# Side chains at a nanobody interface with a PIN domain

Target, a bacterial PIN domain-containing protein: MVNKFVDTNIFIEVFVRFGNKSDRCKALLKEAKNLQTSSFVFSEIEWVLRSAYELDKRVVVKCLKTVISSNIEIDNKMILVKAIEFYESHTVDWTDCLNIFLIKDDNVREIYSYDKGLSKFNWVKRLEP

Starting nanobody, numbered sequentially along the chain: QVQLVESGGGLVQAGGSLRLSCAASGFTENVWRMEWYRQAPGKEREGLAMIFLAGHGTRYADSVKGRFTISRDNAKNTVYLQMNSLKPEDTAVYYCNVLLIGLSLRIYDYWGQGTQVTVSA

Predicted structure:
């Protein structure tokens, strides 16, 4: 079977919107099979919910968890699971979580960044140019 | 078994206030959010407000923003809709809805029977 890709706005319609379009998106996610999405969509979901809709982190984490636990095919799924868990338990940006777990999987341990918050990832060394 | 019990509807003069309640029972920890909708005769059902039970957050339709406030009592799985500055166009049957989004995008909703709100000029 050939998969169909689920873009960010389908998830946004389900999580935070009213109306006929939202209802159709809910029906799609409830009933459709052979779906896939990407780790980038997770980053867009987090950004939209946190920045545009101003939802708190606990709500955003629950949205990410319900997607990652679904039968939707997702690249780097185990990296995403770990990133979501770390994001939930620490005061860090989502993109930092994702990037740091991606480089951990590539055995990269040094990162050029001015973001002192990266000190919360104990397996990396932060370098300032 | 899932039960929704709505209360607080009635007749009120324009400019007045009402507080609606929706008590939900028989739900698991899957409850994602509770919502208020309304439907006037001959019109489509309109979403008004939602409140997330898995954290913090509320949202309002533009038509009621600033006049209606949704709130919750987490211990009782009860939400309230405080309706201020009521107008005749707010006349409708008001419905409570509970949306459950569990793991694996399992999505369910349950509806109450509705409570009539009538706003006289």
């Amino acid at each position: 079977m050939v998969n169909k890709f689920v873009d960010t706005n389908i998830f946004i319609e389900v999580f935070v919107r009213f109306g006929n379009k939202s209802d159709r998106c809910k029906a799609l996610l409830k009933e459709a099979k052979n779906l896939q999405t990407s780790s980038f969509v997770f980053s867009e979901i987090e950004w939209v919910l946190r920045s545009a809709y101003e939802l708190d982190k606990r709500v955003v984490v629950k949205c990410l968890k319900t997607v990652i636990s679904s039968n939707i095919e997702i690249d780097n799924k185990m990296i995403l699971v770990k990133a979501i868990e770390f994001y939930e338990s620490h005061t860090v940006d989502w993109t930092d979580c994702l990037n740091i777990f991606l480089i951990k999987d590539d055995n990269v341990r040094e990162i050029y960044s001015y973001d002192k918050g990266l000190s919360k990832f104990n397996w990396v060394k932060r370098l300032e140019p | 078994q899932v039960q929704l019990v709505e209360s607080g509807g009635g007749l009120v003069q324009a400019g007045g206030s009402l507080r609606l309640s929706c008590a939900a029972s028989g739900f698991t920890e899957n409850v994602w959010r509770m919502e208020w909708y309304r439907q006037a005769p001959g019109k489509e059902r309109e979403g008004l407000a939602m409140i997330f039970l898995a954290g913090h957050g509320t949202r309002y339709a533009d038509s009621v923003k600033g006049r209606f406030t949704i709130s919750r009592d987490n211990a009782k799985n009860t939400v309230y809709l405080q309706m201020n500055s009521l107008k005749p166009e707010d006349t409708a049957v008001y419905y409570c809805n509970v949306l459950l989004i569990g793991l694996s995008l399992r999505i369910y909703d349950y509806w109450g029977q509705g409570t009539q709100v009538t706003v006289s000029a």

All structures here are computed models, and the binding outcomes are predictions drawn from them, not measurements.

## CDR2 and the target surface near L55 and V59

Step 1 applied M50V+F52V to the starting design, the first parent, and predicted affinity went down. In CDR2, M50 had rested against the target's V16, R17 and F18, and F52 against its L55 and V59. V50 reached only F18, while V52 just grazed the target's F15. Lost hydrophobic contact was a likely cause, though neither substitution was isolated.

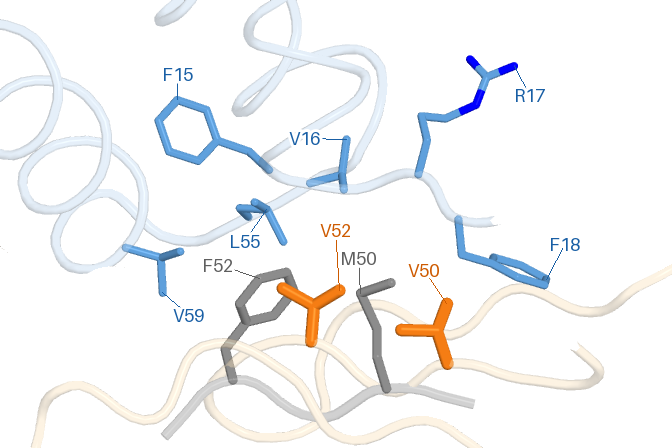
M50V+F52V near target F15, V16, R17, F18, L55 and V59, with old side chains gray, new ones orange and target residues blue. Only one of the repeated predictions is pictured each time, with dashes for its possible hydrogen bonds; the discussion ignores those that don't recur across predictions.

In step 2, A54D+I107L had a favorable predicted effect on binding. Position 54 in CDR2 only brushed the target's R58 and V59 before and after, and position 107 in CDR3 stayed against target K26. Binder I101 gained contact with target K62. An aspartate near R58 might offer some electrostatic attraction, but no salt bridge appeared and the contacts left the gain unexplained. This variant became the parent.

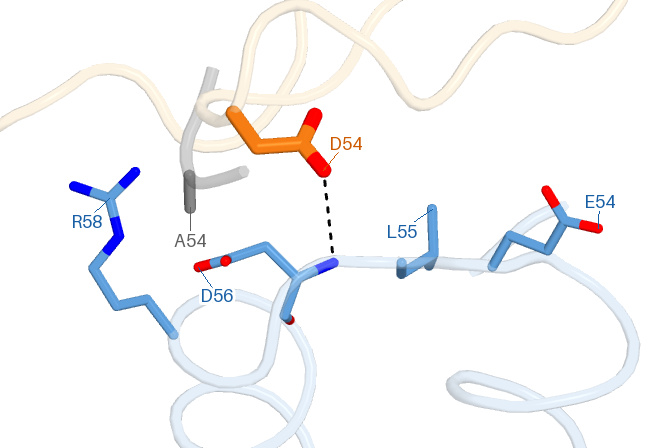
A54D near target E54, L55, D56 and R58, with the old binder overlaid on the new pose.

With F52Y in step 3, engagement with the target was predicted to be severely impaired. Y52 kept the ring's contacts with target L55 and V59 and added a hydrogen bond to the backbone of target F15. In CDR3, however, G102 lost its backbone hydrogen bond to target T66, and L103 left target S69. Accommodating the hydroxyl may have disturbed the fit elsewhere.

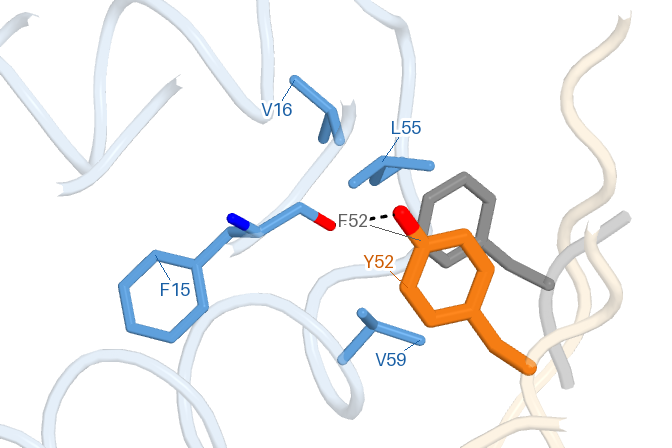
F52Y with target F15, V16, L55 and V59.

After F52E+L105Y in step 4, the modelled interface was plausibly less stable. E52 brought a charge to a hydrophobic patch and scarcely reached target L55. In CDR3, L105 had nestled among the target's L29, T66, V67 and S70, hydrogen bonding to T66 through its backbone. Y105 lay against target K62 and K65 instead, and the pose shifted. Either substitution could have been responsible.

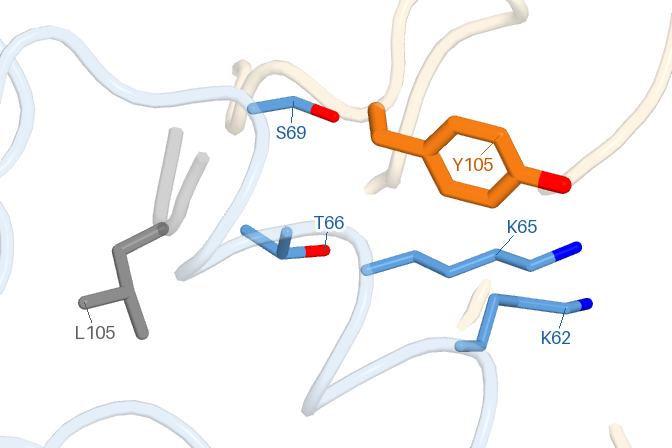
L105Y near target K62, K65, T66 and S69, with the old binder overlaid on the new pose.

## The CDR3 tip and target T66 to S70

Step 5 brought A49V+S104Y, and predicted binding worsened. Framework position 49 remained at the fringe of target F18. S104 had hydrogen bonded to the target's T66 and S69, whereas Y104 only skimmed S69, S70 and N71. The ring may have been too bulky for this part of the loop, although A49V could also have contributed.

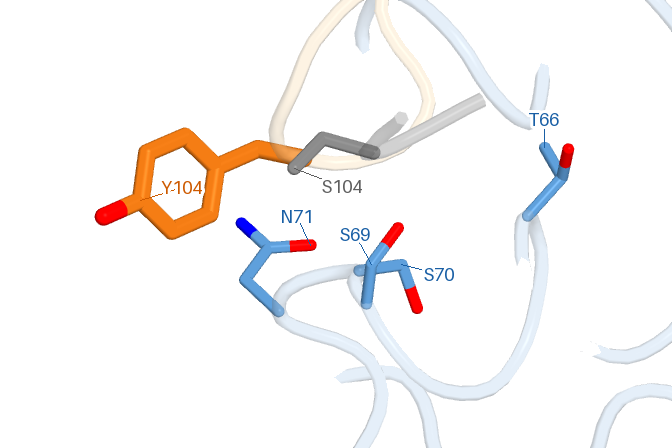
S104Y with target T66, S69, S70 and N71.

Predicted affinity fell sharply for D54E+L105I in step 6. E54 stayed peripheral, near the target's R58, V59 and K62. I105 kept the leucine's neighbours and even reached target F11, but both it and binder G102 lost their backbone hydrogen bonds to target T66. The extra hydrophobic contact apparently did not compensate.

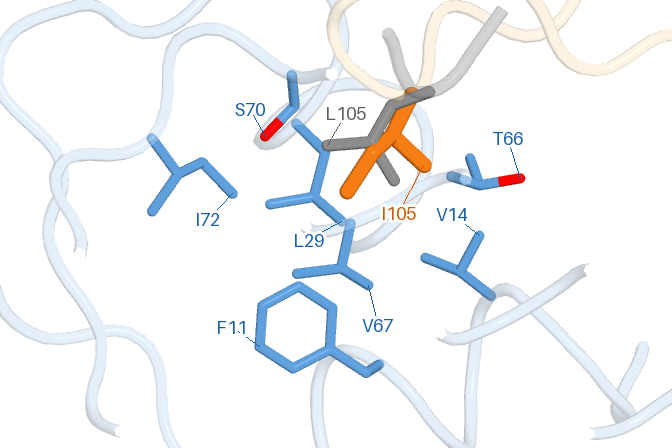
L105I with target F11, V14, L29, T66, V67, S70 and I72.

The computed effect of D54N+S104T in step 7 was strongly detrimental. N54 gave up the negative charge and made only glancing contact with target R58 and K62. T104 retained a hydroxyl, yet made none of the serine's hydrogen bonds to target T66 and S69. Either the lost charge or threonine's branching next to the backbone might have mattered.

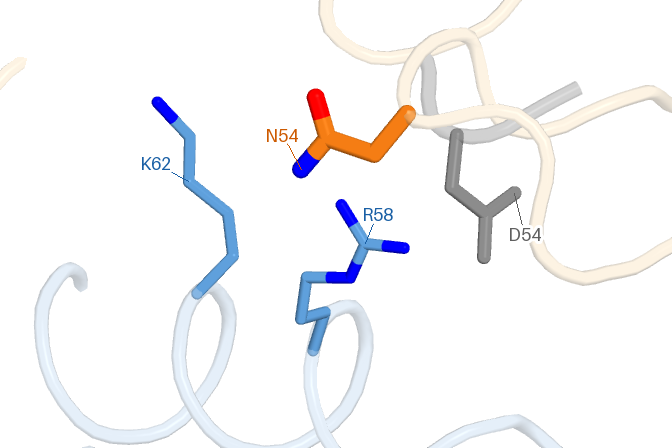
D54N near target R58 and K62, with the old binder overlaid on the new pose.

Step 8 tested S104G, which was expected to impair engagement. G104 kept a backbone hydrogen bond to target S69 but lost the serine's side-chain bond to that residue and its backbone bond to target T66. Binder G102 and L105 also lost hydrogen bonds to T66. In this parent, with a glycine already at 102, another may have left the loop too flexible.

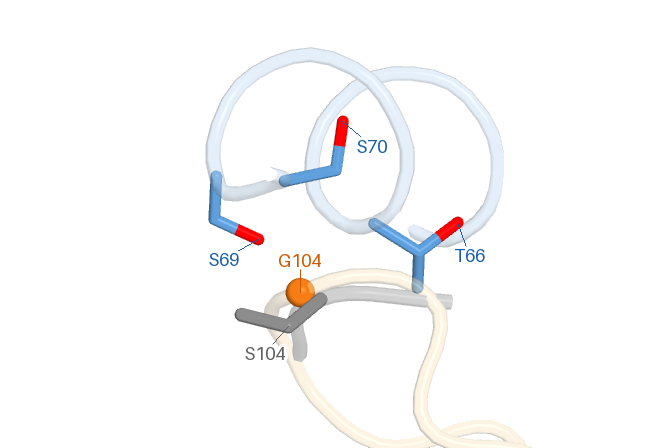
S104G with target T66, S69 and S70.

I101M+L105S, in step 9, gave a modelled interface that was plausibly far less stable. I101 had touched the target's F15, K62 and T66, while M101 lay against T66 and S69. S105 hydrogen bonded to the backbone of target S69 but gave up the leucine's contacts with L29, T66 and V67. The pose shifted, suggesting that one or both of the original side chains had held CDR3 in place.

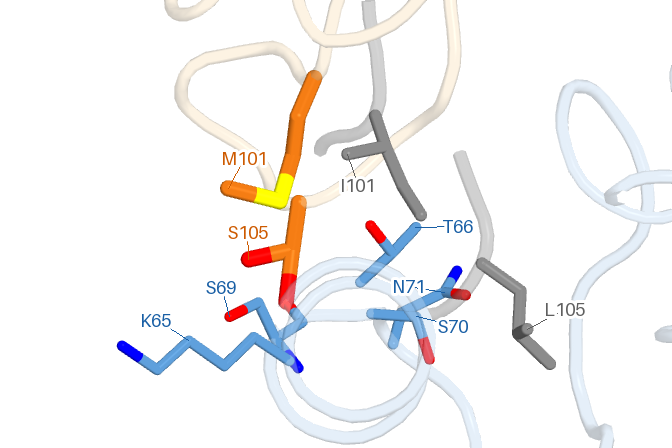
I101M+L105S near target K65, T66, S69, S70 and N71, with the old binder overlaid on the new pose.

## The framework and hydrophobic contacts of the loops

Step 10 introduced L99F, and predicted binding held about level. L99 in CDR3 had made no consistent contact, whereas the larger ring reached the target's V14 and K26. Binder R33 gained hydrogen bonds to the backbone of target V14 and R17, but binder F52, I101 and L103 each lost contact elsewhere. Gains and losses may have cancelled, and the parent was kept.

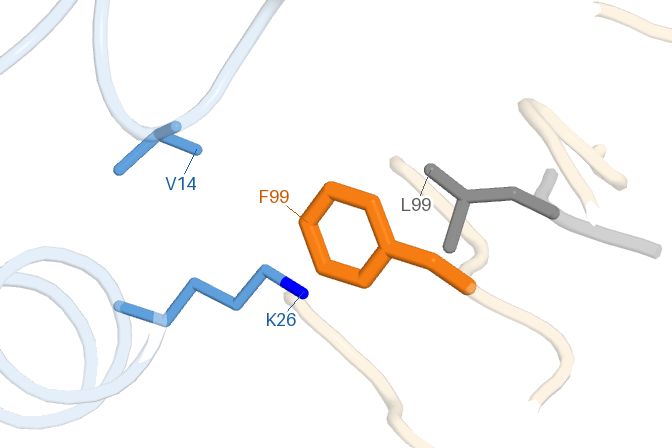
L99F with target V14 and K26.

For G47K in step 11, predicted affinity dropped steeply. Framework G47 had sat at the edge of target F18. The lysine variant could not be placed reliably on the target, so its contacts offered no explanation. A long, charged side chain may simply not have fitted where glycine had been.

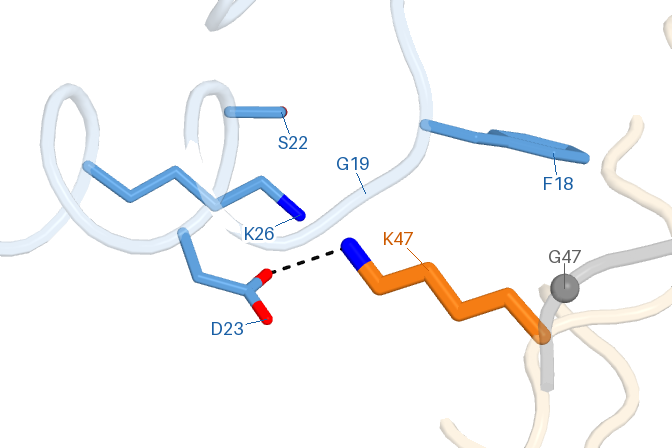
G47K with target F18, G19, S22, D23 and K26.

In step 12, L105I on its own had a strongly detrimental predicted effect. I105 still touched the target's L29, T66 and S70, but not V67, and the backbone hydrogen bonds from binder positions 102 and 105 to T66 vanished again. This substitution was thus sufficient for a loss like that in step 6. Isoleucine is as large as leucine but branches closer to the backbone, so shape probably mattered as well as hydrophobicity.

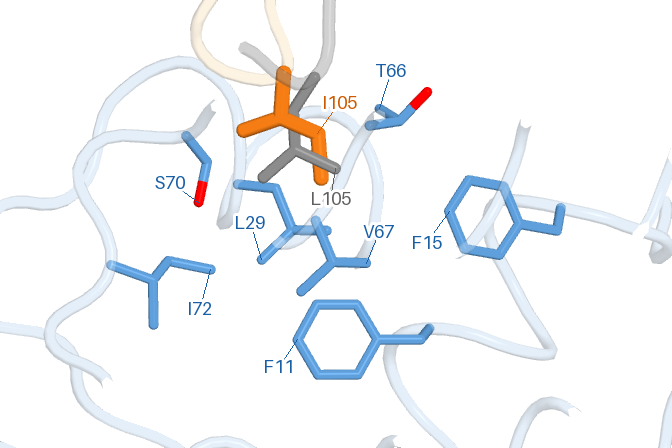
L105I with target F11, F15, L29, T66, V67, S70 and I72.

When the binder took on F52I+L107D in step 13, its engagement was predicted to suffer badly. I52 kept target L55 but lost V59. L107 had leaned against target K26, while D107 found no lasting partner despite its opposite charge. Lysine's long hydrocarbon stem can serve as a hydrophobic surface, which may have suited leucine, but the two substitutions were not separated.

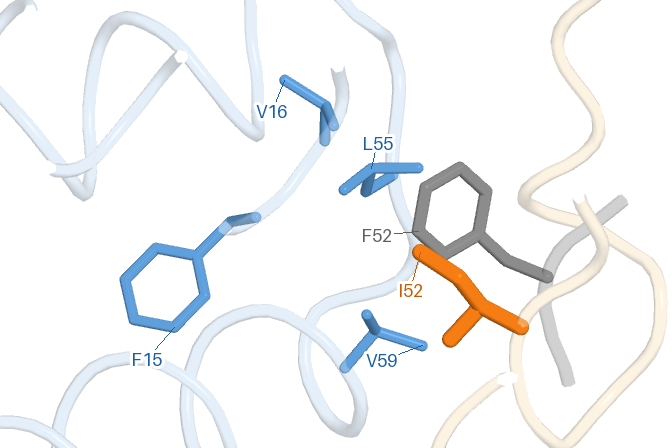
F52I with target F15, V16, L55 and V59.

The modelled interface after S104L in step 14 was plausibly much less stable. L104 touched target S70 and made a backbone hydrogen bond with S69, but lost the serine's side-chain bond there. Backbone bonds to target T66 were lost at binder positions 102, 104 and 105. Together with the tyrosine and threonine variants, this suggested that the loop accommodated larger residues at 104 poorly.

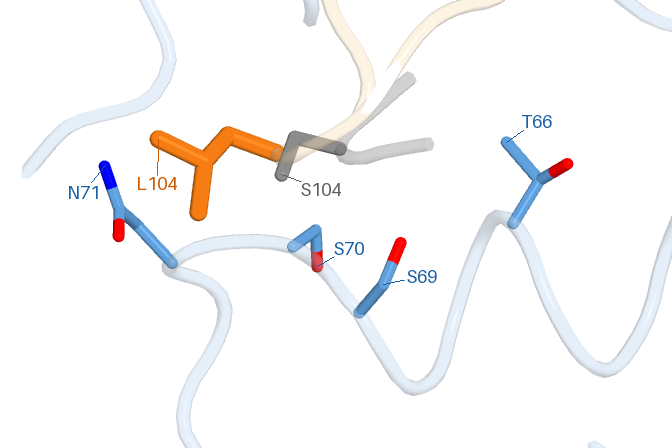
S104L with target T66, S69, S70 and N71.

## CDR3 along target K26, T66 and S69

Step 15 combined L99F+G102L, and predicted binding improved. F99 again reached target V14 and K26, while L102 preserved the glycine's backbone hydrogen bond to T66. In CDR1, W32 and R33 gained hydrogen bonds to the target backbone at V14, F15 and R17, although binder F52 left target L55 and V59.

Since L99F alone had been neutral, the gain pointed to G102L, by itself or in cooperation with F99. The leucine made no new contact and may instead have restrained the loop. This variant became the parent.

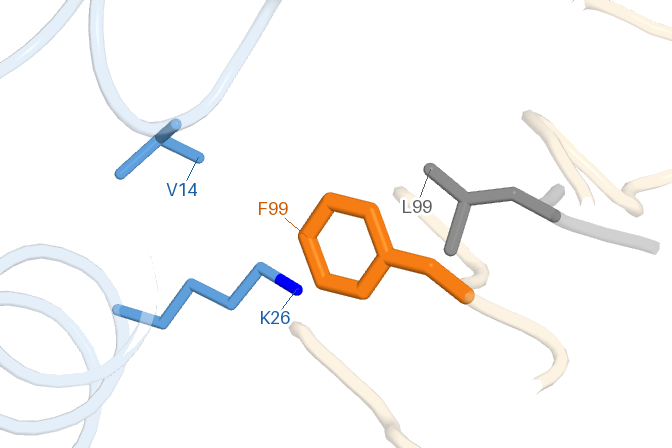
L99F with target V14 and K26.

Predicted affinity stayed about the same for F52S+L103F in step 16. F52, which now rested on target V16, gave way to a serine without persistent contacts. At the CDR3 tip, L103 had touched target K65, whereas F103 touched S69. Binder E35 gained a salt bridge with target K26 but also came near the like-charged D23. The ring at 52 seemed dispensable in this setting, unless F103 offset its loss. The parent was retained.

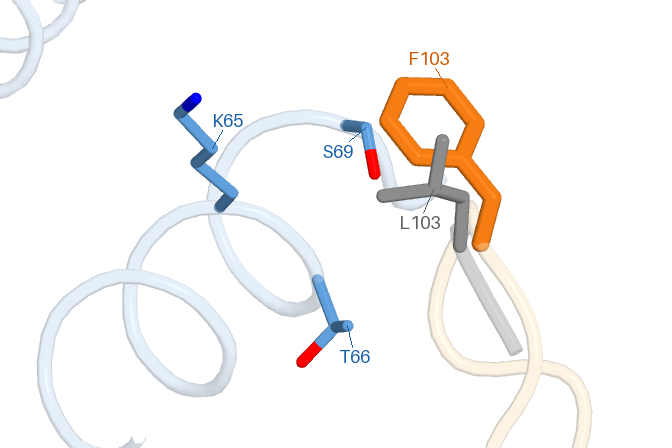
L103F with target K65, T66 and S69.

Step 17 returned to S104G, and in this parent its predicted effect was favorable. G104 kept the backbone hydrogen bond to target S69 and lost the serine's side-chain bond, with no other contacts changing. The contacts alone did not explain the gain. With leucine now at 102, the loop may have been able to use the flexibility that seemed costly in step 8. This variant became the parent.

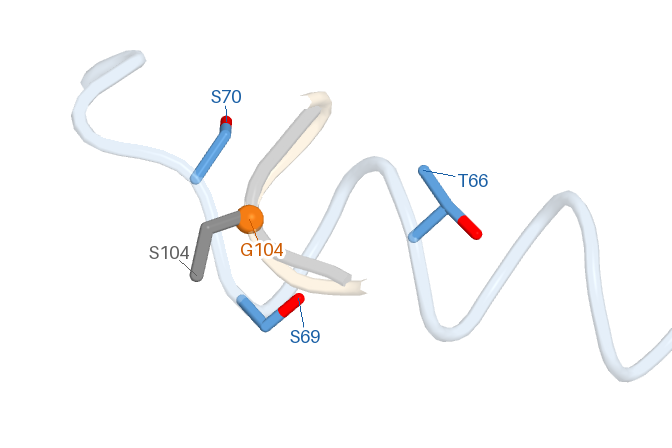
S104G with target T66, S69 and S70.

With D109K in step 18, engagement was expected to be greatly impaired. D109 in CDR3 had formed salt bridges with the target's K26 and K30. K109 paired with target D23 instead, but placed its positive charge close to K26. Exchanging attraction for repulsion beside these lysines was the likely cause.

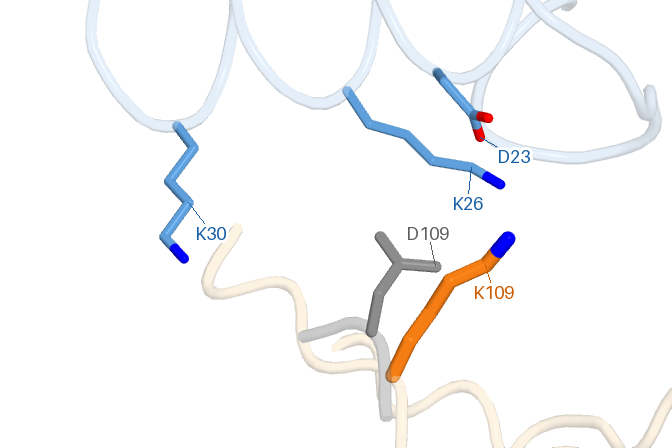
D109K with target D23, K26 and K30.

## The interface as a whole

The best design was the parent from step 17, carrying A54D+L99F+G102L+S104G+I107L. It was predicted to bind far better than the starting nanobody, and its interface was modelled with confidence.

Final sequence: QVQLVESGGGLVQAGGSLRLSCAASGFTENVWRMEWYRQAPGKEREGLAMIFLDGHGTRYADSVKGRFTISRDNAKNTVYLQMNSLKPEDTAVYYCNVFLILLGLRLYDYWGQGTQVTVSA

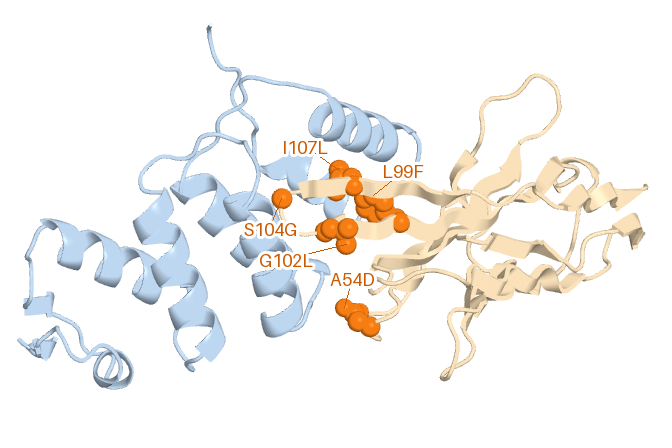
The whole final complex, with the target pale blue, the binder pale orange and side chains that differ from the start as orange spheres.

The predictions favored a CDR3 that combined hydrophobic contact with backbone hydrogen bonds to the target's T66 and S69. Leucine was preferred at binder position 105, against target F15, L29, T66 and S70. Nonpolar F99, I101 and L107 covered target V14, F15 and the stem of K26, while acidic D109 paired with K26 and K30. Position 104 favored a small residue: serine when 102 was glycine, and glycine in the parent carrying F99 and L102.

Outside CDR3, the modelled interface rested on binder W32, whose ring lay against target F15, V59, K62 and C63, and on R33, which hydrogen bonded to the target backbone at V14, F15 and R17. Neither was varied, so their importance was inferred from contacts alone. In CDR2, M50 covered target V16 and F18, H56 hydrogen bonded to target D56, and the value of F52 appeared to depend on the parent.

The predictions disfavored isoleucine at binder position 105, larger residues at 104, tyrosine at 52, and lysine at 47 or 109. An added contact was seldom enough when CDR3 lost backbone hydrogen bonds to target T66.